The starting design is a 124-residue nanobody that sits across a helical patch and the neighbouring strands of SycN, a type III secretion chaperone from Lampropedia aestuarii. The structures here are computed, and every verdict on binding comes from calculation rather than experiment.

Target: MSLEQALTELGQNIQLEISPAQAAQGLQLRLDSQARLGIAAHETHVRVHISHPVQAYETSPLLLRALKQDTMASGDALIQHGWFEQDAQDWFVQAIQIPLEQINATRLLQAIDLLMSRFELLRAS

Starting nanobody: QVKLEESGGGLVQAGGSLRLSCAASERTGNIKLVAWFRQAPGAEREFVAVIFLSDDRTYYADSVKGRFTISRDNAKVTVYLQMNNLKREDTAVYFCAVYATEEEDELGIFQTYWGQGTQVTVSS

Modelled complex:
Amino acid sequence: MSLEQALTELGQNIQLEISPAQAAQGLQLRLDSQARLGIAAHETHVRVHISHPVQAYETSPLLLRALKQDTMASGDALIQHGWFEQDAQDWFVQAIQIPLEQINATRLLQAIDLLMSRFELLRAS
Amino acid sequence: QVKLEESGGGLVQAGGSLRLSCAASERTGNIKLVAWFRQAPGAEREFVAVIFLSDDRTYYADSVKGRFTISRDNAKVTVYLQMNNLKREDTAVYFCAVYATEEEDELGIFQTYWGQGTQVTVSS
Repeated sequence: MSLEQALTELGQNIQLEISPAQAAQGLQLRLDSQARLGIAAHETHVRVHISHPVQAYETSPLLLRALKQDTMASGDALIQHGWFEQDAQDWFVQAIQIPLEQINATRLLQAIDLLMSRFELLRAS
Repeated sequence: QVKLEESGGGLVQAGGSLRLSCAASERTGNIKLVAWFRQAPGAEREFVAVIFLSDDRTYYADSVKGRFTISRDNAKVTVYLQMNNLKREDTAVYFCAVYATEEEDELGIFQTYWGQGTQVTVSS
């Protein structure tokens, strides 16, 4: 299934119209939690990321916990982490890459759910 | 890619000191933080210390607080781990890890580069 088709189906699942032009370039979406969801195509994979707005005092503890997961995880080490500041707002980023041949709406939803659940676990530690 | 060179390991008696170095041999991307990890035989790799290059904030594992100090050379991205009052449980392979971003990546997602490791052995 193409990324464009997968995004169209994903939009239907979350009751959001995604135009063909938007689907061809990926998806950018603000969630109810004010987190930002992004889905973008690359040559061999699709990157799914969620950027979470965090307070400045939260950034170092979150990064430290993420570093500890890099060495303690015996399983899925596919989640990448990041951080950026925009307009005096800190954003903590988690991302996963999905091979293009595996893309469909179900896999995109699974990736979103995984990233959300892993952030909740990271924040609760 | 960033190539990392670690040095300073060796054999030392308990209560002694060692200083580890981690130097990036080439620049690729924007280095944001550098950490030290260690792995004893049969154990999982564990966090030791980290320094944030933007403001020199540092954090330590509880097991090394007060004995280990992470620092850097302002002229180059060379990071040091000063290890004092060494104990037998500090025996491990020590790895530096460099966390860098690409300037084109607006999301600041880290690429992580690991050193080859340097052995520290603390004898009684």

Numbering runs sequentially along each chain, with no antibody scheme. The binder's CDR2 and its framework residues Phe37 and Phe47 cover the target's helical stretch from Ser60 to Thr71. CDR3 lies along the strands, forming backbone hydrogen bonds with target His81 and Trp83 and a salt bridge with target Arg47. Each step modifies the best design so far, the incumbent, and its replacements are kept only if the result takes over that role.

Step 1, Q111N in CDR3, scores level with the starting design. Both amides only graze target Gln80, so shortening the side chain changes little.

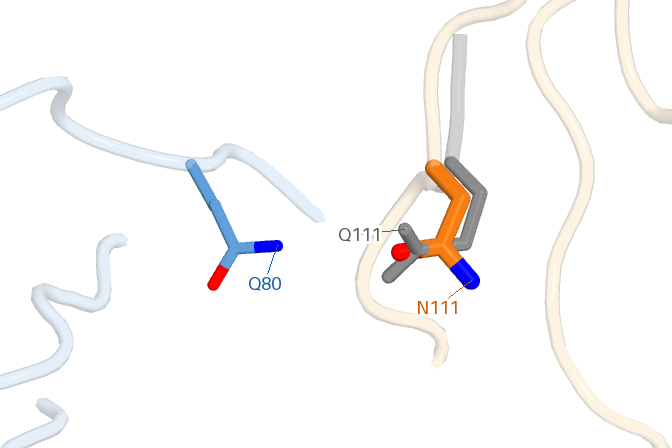
Q111N beside target Gln80, with the old side chain in gray, the new one in orange and the target in blue. Dashes in these pictures mark polar contacts in a single prediction; the discussion ignores those that don't recur across predictions.

Step 2 tries E106P, and predicted affinity stays about the same. Glutamate and proline alike just brush target Phe84, and the loop appears to tolerate losing a charge and gaining a rigid ring here.

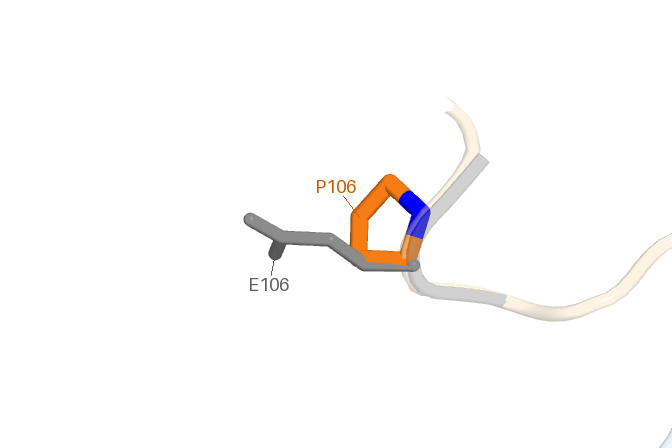
E106P, with no target residue near enough to draw.

In step 3, I109Y is expected to hurt. The binder's Ile109 rests against Arg47, Gln80 and Val93 on the target's strands. Tyrosine trades Gln80 for target Ala95, and although binder Phe110 gains contact with target Trp83, the salt bridge from binder Asp105 to Arg47 disappears. The larger ring may be disturbing that pairing.

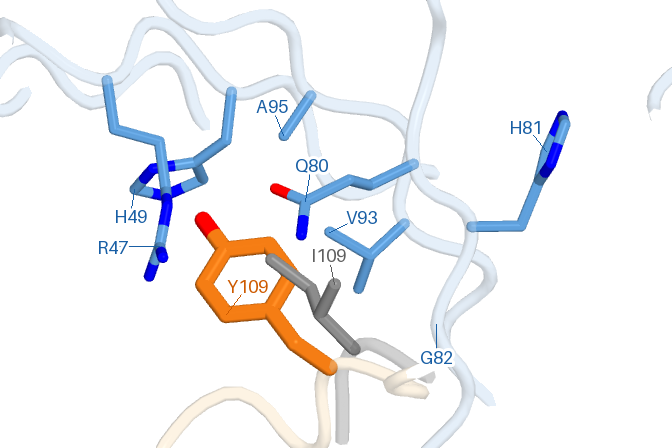
I109Y among target Arg47, Gln80, Val93 and Ala95.

Step 4 combines F52Q/L107F/F110H, and the modelled interaction gets weaker. Binder Phe107 reaches beyond target His49 to Phe84 and Val93, while binder Gln52 hydrogen-bonds to target Ser60. However, positions 52 and 110 both let go of target Leu63, with His110 retaining only the backbone bond to target His81. Removing hydrophobic cover from that leucine is a plausible cost, though the replacements are not tested separately here.

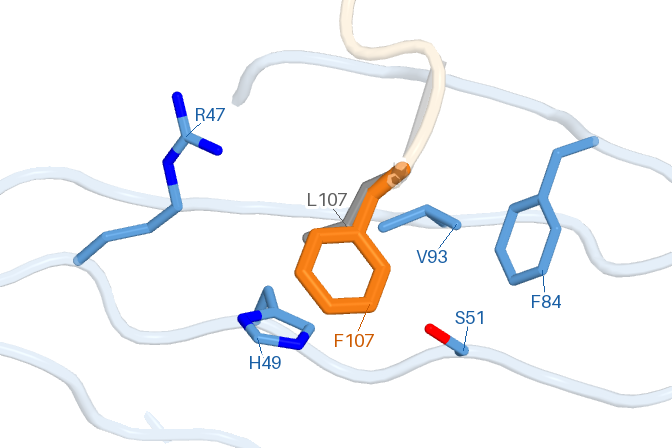
L107F with target His49, Phe84 and Val93.

With F52Y/Y59N/I109H, step 5 ranks far worse. Binder Tyr52 loses target Leu63, binder Asn59 loses target Leu64, and His109 exchanges the isoleucine's packing for a hydrogen bond to target Arg47. The nanobody shifts, bringing other side chains onto the helix, but these apparently fail to make up for the lost nonpolar contacts.

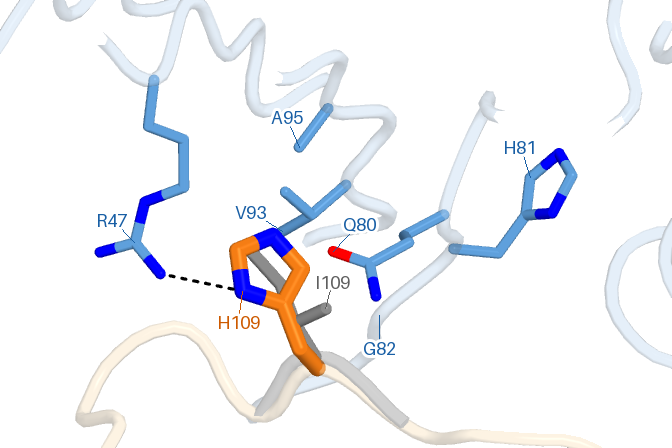
I109H with target Arg47, Gln80 and Val93.

Step 6, E104G, leaves the ranking essentially unchanged. Neither residue at this CDR3 position keeps in touch with the target, which fits the indifference.

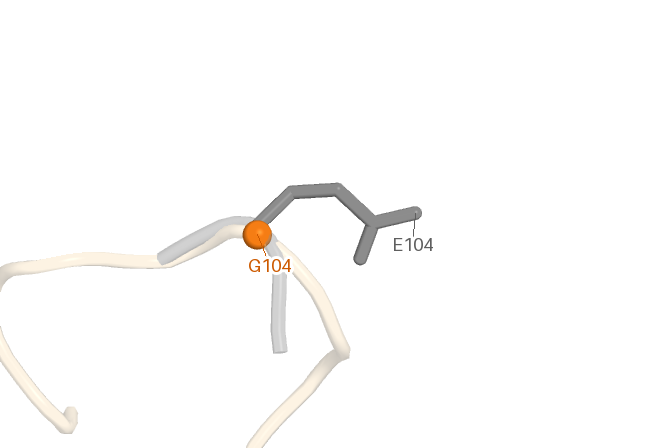
E104G, with no target residue within drawing range.

Step 7 brings R57A/Y99L/E106P, and predicted affinity increases, making this the incumbent. Binder Ala57 gives up a hydrogen bond to target Ser60. Leu99 stays against target Leu67 but lacks the tyrosine's bond to target Asp70, and binder Ile109 slips off target Arg47. These losses don't explain the gain, although exposed hydrogen bonds are often worth little because water competes for them. E106P was neutral alone, which points toward the other replacements or the combination.

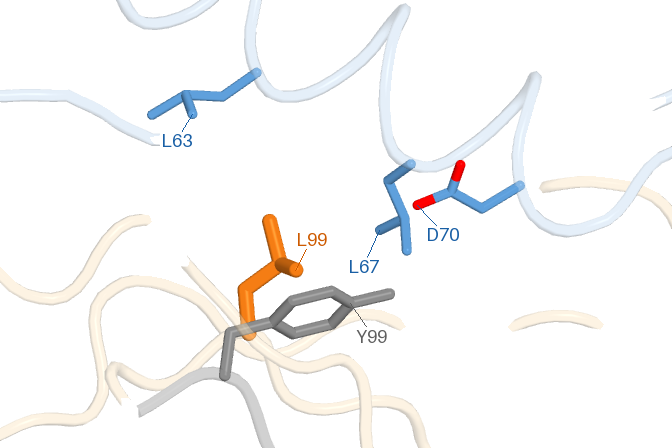
Y99L facing target Leu63, Leu67 and Asp70.

Step 8, Y59F/G108R/F110W, scores about even with the new incumbent. Binder Trp110 preserves the phenylalanine's contacts and extends to target Ala66 and Phe92, while Phe59 settles against target Leu64. Binder Arg108 lies against target Trp83 and Phe84 but loses the glycine's backbone bond to Trp83. Gains and losses may cancel.

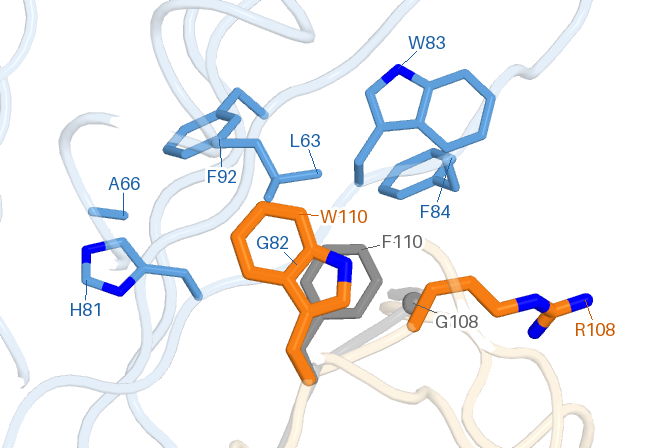
F110W and G108R with target Leu63, Ala66, Trp83, Phe84 and Phe92.

I109L, in step 9, is expected to make little difference. Leucine holds on to target Gln80 and Val93 and adds Arg47 and Ala95. The site seems to accept either aliphatic shape, and touching more residues brings no evident reward.

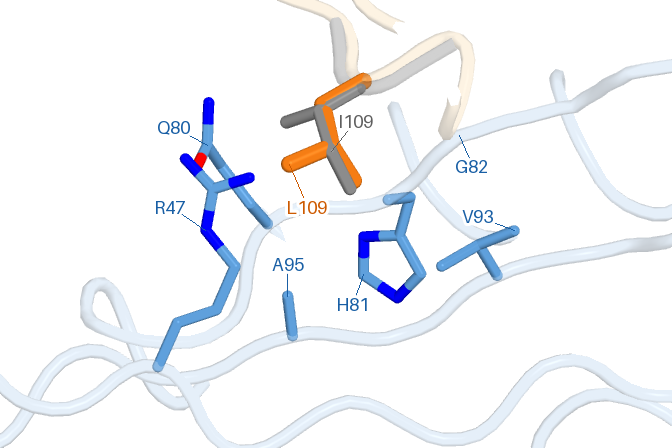
I109L against target Arg47, Gln80, Val93 and Ala95.

At step 10, F110G, predicted affinity decreases. The backbone bond to target His81 survives, but the ring's packing against target Leu63, His81 and Gly82 is gone. Binder Gly108 also loses its bond to target Trp83, and binder Leu99 leaves target Leu67. This suggests that the ring both bridges helix and strand and steadies the surrounding CDR3.

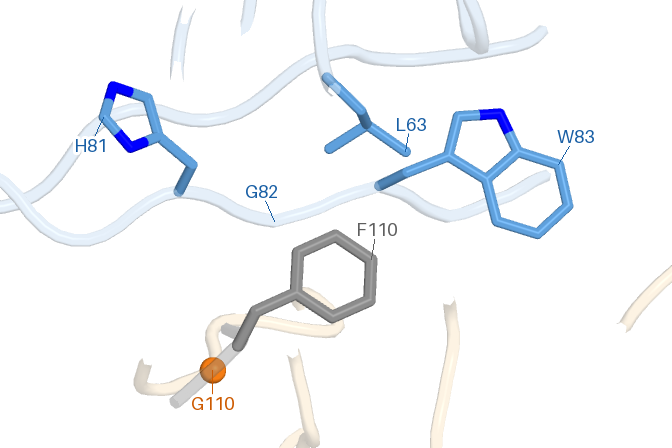
F110G with target Leu63, His81, Gly82 and Trp83.

Step 11 introduces L107D and ranks alongside the incumbent. Aspartate still meets target His49, and it swaps the leucine's contact with target Val93 for a salt bridge to target Arg47. With both charged and nonpolar partners in reach, this position apparently has some freedom.

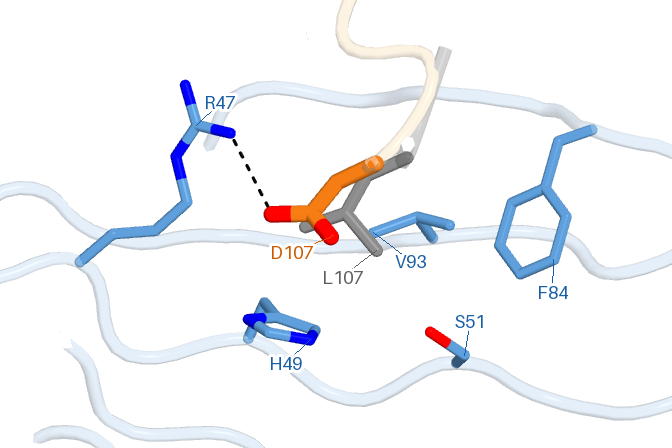
L107D near target Arg47, His49 and Val93.

Step 12 makes G108L/I109Y/F110S, and the modelled interaction gets much weaker. The backbone bonds to target His81 and Trp83 vanish, binder Ser110 only skims the strand, and Tyr109 ends up on target Phe84 as the nanobody moves. Since even glycine at 110 kept the His81 bond, the wider disruption probably reflects changing the whole segment at once.

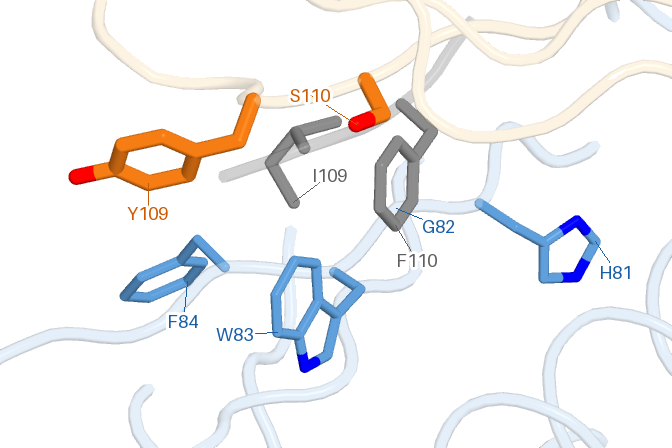
I109Y and F110S by target His81, Gly82, Trp83 and Phe84, with the old binder overlaid on the new pose.

In step 13, F52L scores below the incumbent. The smaller CDR2 side chain still touches target Ser60 but no longer reaches Leu63. Glutamine and tyrosine lost the same contact in earlier combinations, so phenylalanine's particular shape and nonpolar tip seem to matter more than being merely hydrophobic or aromatic.

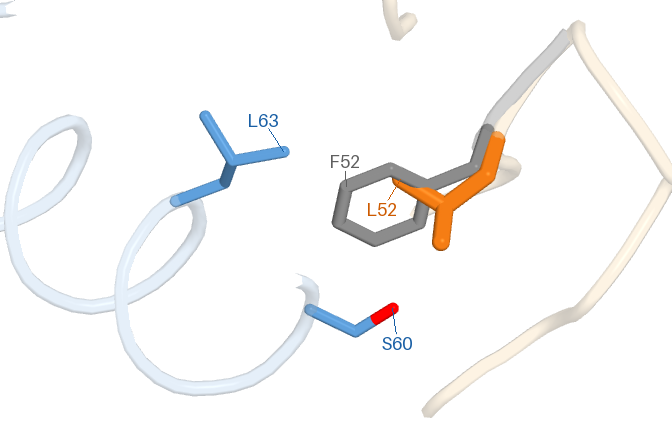
F52L next to target Ser60 and Leu63.

Step 14, L99M/D105P/L107M, is expected to hurt. The methionines maintain contact with target Leu67 and His49 respectively, though Met107 drops target Val93. Proline removes the salt bridge from position 105 to target Arg47, and binder Glu103 takes it over. The substitute pairing may be poorer, or consecutive prolines may strain the loop, but no single cause is isolated.

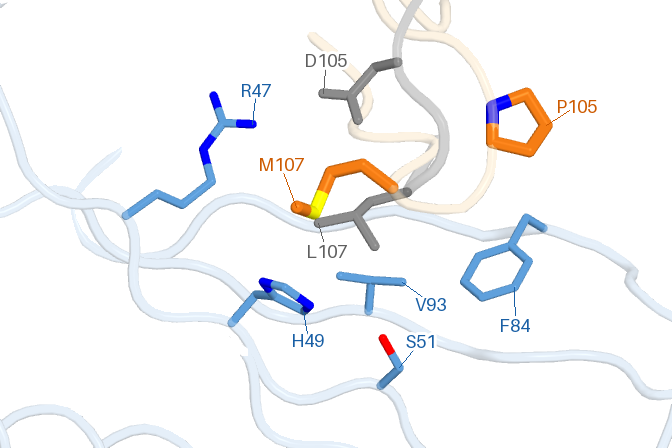
L107M and D105P with target Arg47, His49 and Val93.

Step 15 places L33I in CDR1 and ranks better, so it is carried forward. In the previous incumbent, binder Leu33 only brushes target Leu63 and Leu67. Isoleucine packs properly against Leu63, and binder Tyr59 gains contact with target Leu64. Branching closer to the backbone probably fits this hydrophobic helix face more snugly.

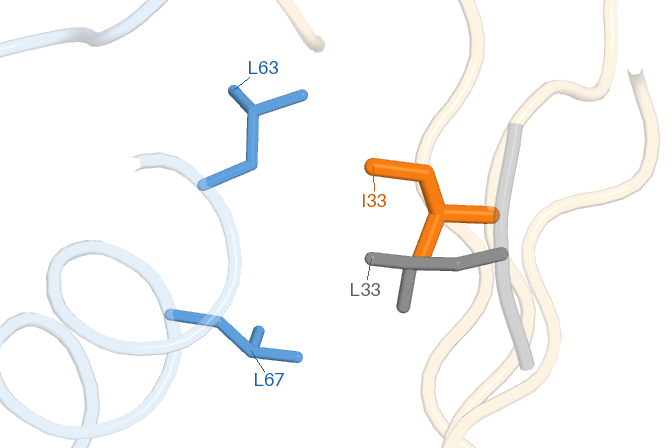
L33I beside target Leu63 and Leu67.

With Y59F/L107I/I109N in step 16, predicted affinity decreases sharply. Binder Phe59 retains target Ser60 and Leu64, and Ile107 adds target Arg47 and Val93. Asn109, however, loses the packing on target Gln80 and Val93 and makes only glancing contacts. A short polar residue in this partly nonpolar site is the likeliest culprit, though it is never tried alone.

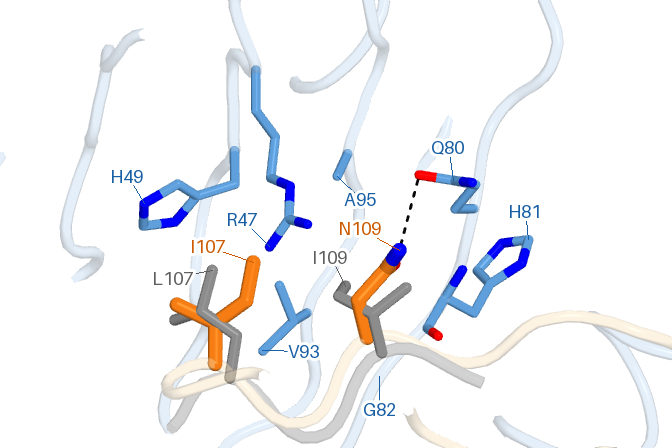
L107I and I109N among target Arg47, His49, Gln80 and Val93.

Step 17 tries K32R/S54R/A57K, and the modelled interaction gets stronger, giving a new incumbent. None of the old residues has a lasting contact with the target. Now binder Arg32 and Arg54 both lie against target Trp83, and Arg54 forms salt bridges with target Glu85 and Asp90. Arginine suits such a patch because its flat, charged end can stack on a ring and pair with carboxylates. Binder Lys57 merely grazes target Ser60, to which Tyr59 gains a hydrogen bond. The arginines look like the main contributors, but the gain belongs to the set.

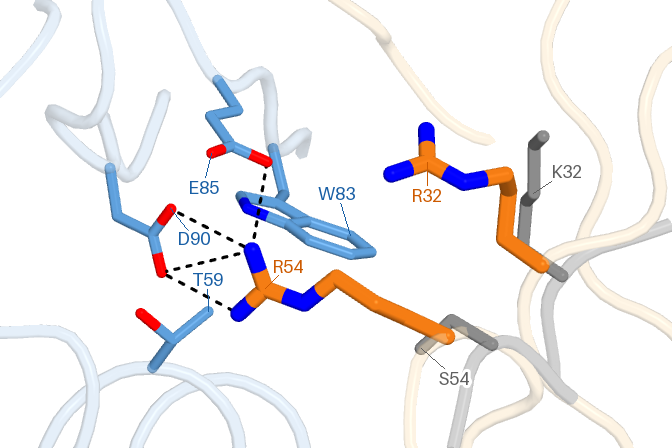
S54R and K32R with target Thr59, Trp83, Glu85 and Asp90.

That design is the best overall, carrying K32R/L33I/S54R/R57K/Y99L/E106P relative to the start. It ranks far better than the starting nanobody, and its interface is predicted with confidence.

Final nanobody: QVKLEESGGGLVQAGGSLRLSCAASERTGNIRIVAWFRQAPGAEREFVAVIFLRDDKTYYADSVKGRFTISRDNAKVTVYLQMNNLKREDTAVYFCAVLATEEEDPLGIFQTYWGQGTQVTVSS

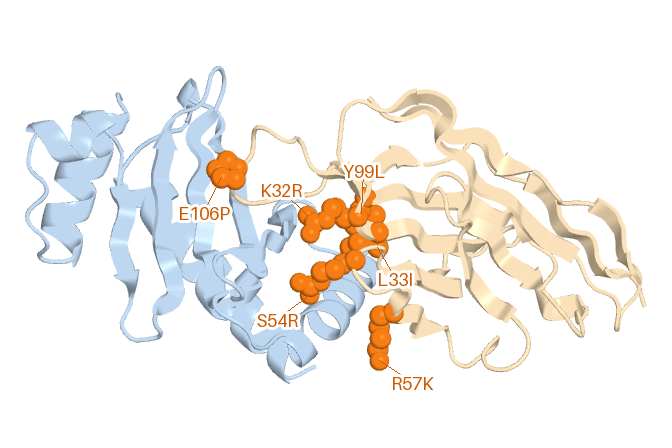
The final complex, with the target pale blue, the binder pale orange and side chains that differ from the start as orange spheres.

For this target, the predictions favor hydrophobic cover over SycN's Leu63, Leu64 and Leu67. The binder supplies it through the aliphatic Ile33 and Leu99 and the aromatic Phe37, Phe47, Phe52, Tyr59 and Phe110. Single replacements support the choices at 33, 52 and 110 most directly.

Along the strands, the models favor a CDR3 with Gly108 and a large hydrophobic ring at 110, bonded through the backbone to target Trp83 and His81, with isoleucine or leucine between them. Around that core, the best design pairs binder Asp105 with target Arg47 and sets arginines at 32 and 54 against target Trp83, the latter also reaching target Glu85 and Asp90.

Binder positions 104, 106 and 111 tolerate the replacements tried, and 107 accepts aspartate. The predictions argue against shrinking Phe52, stripping the ring from 110 or putting tyrosine at 109. On the evidence of combined replacements, polar side chains at those same positions are also best avoided.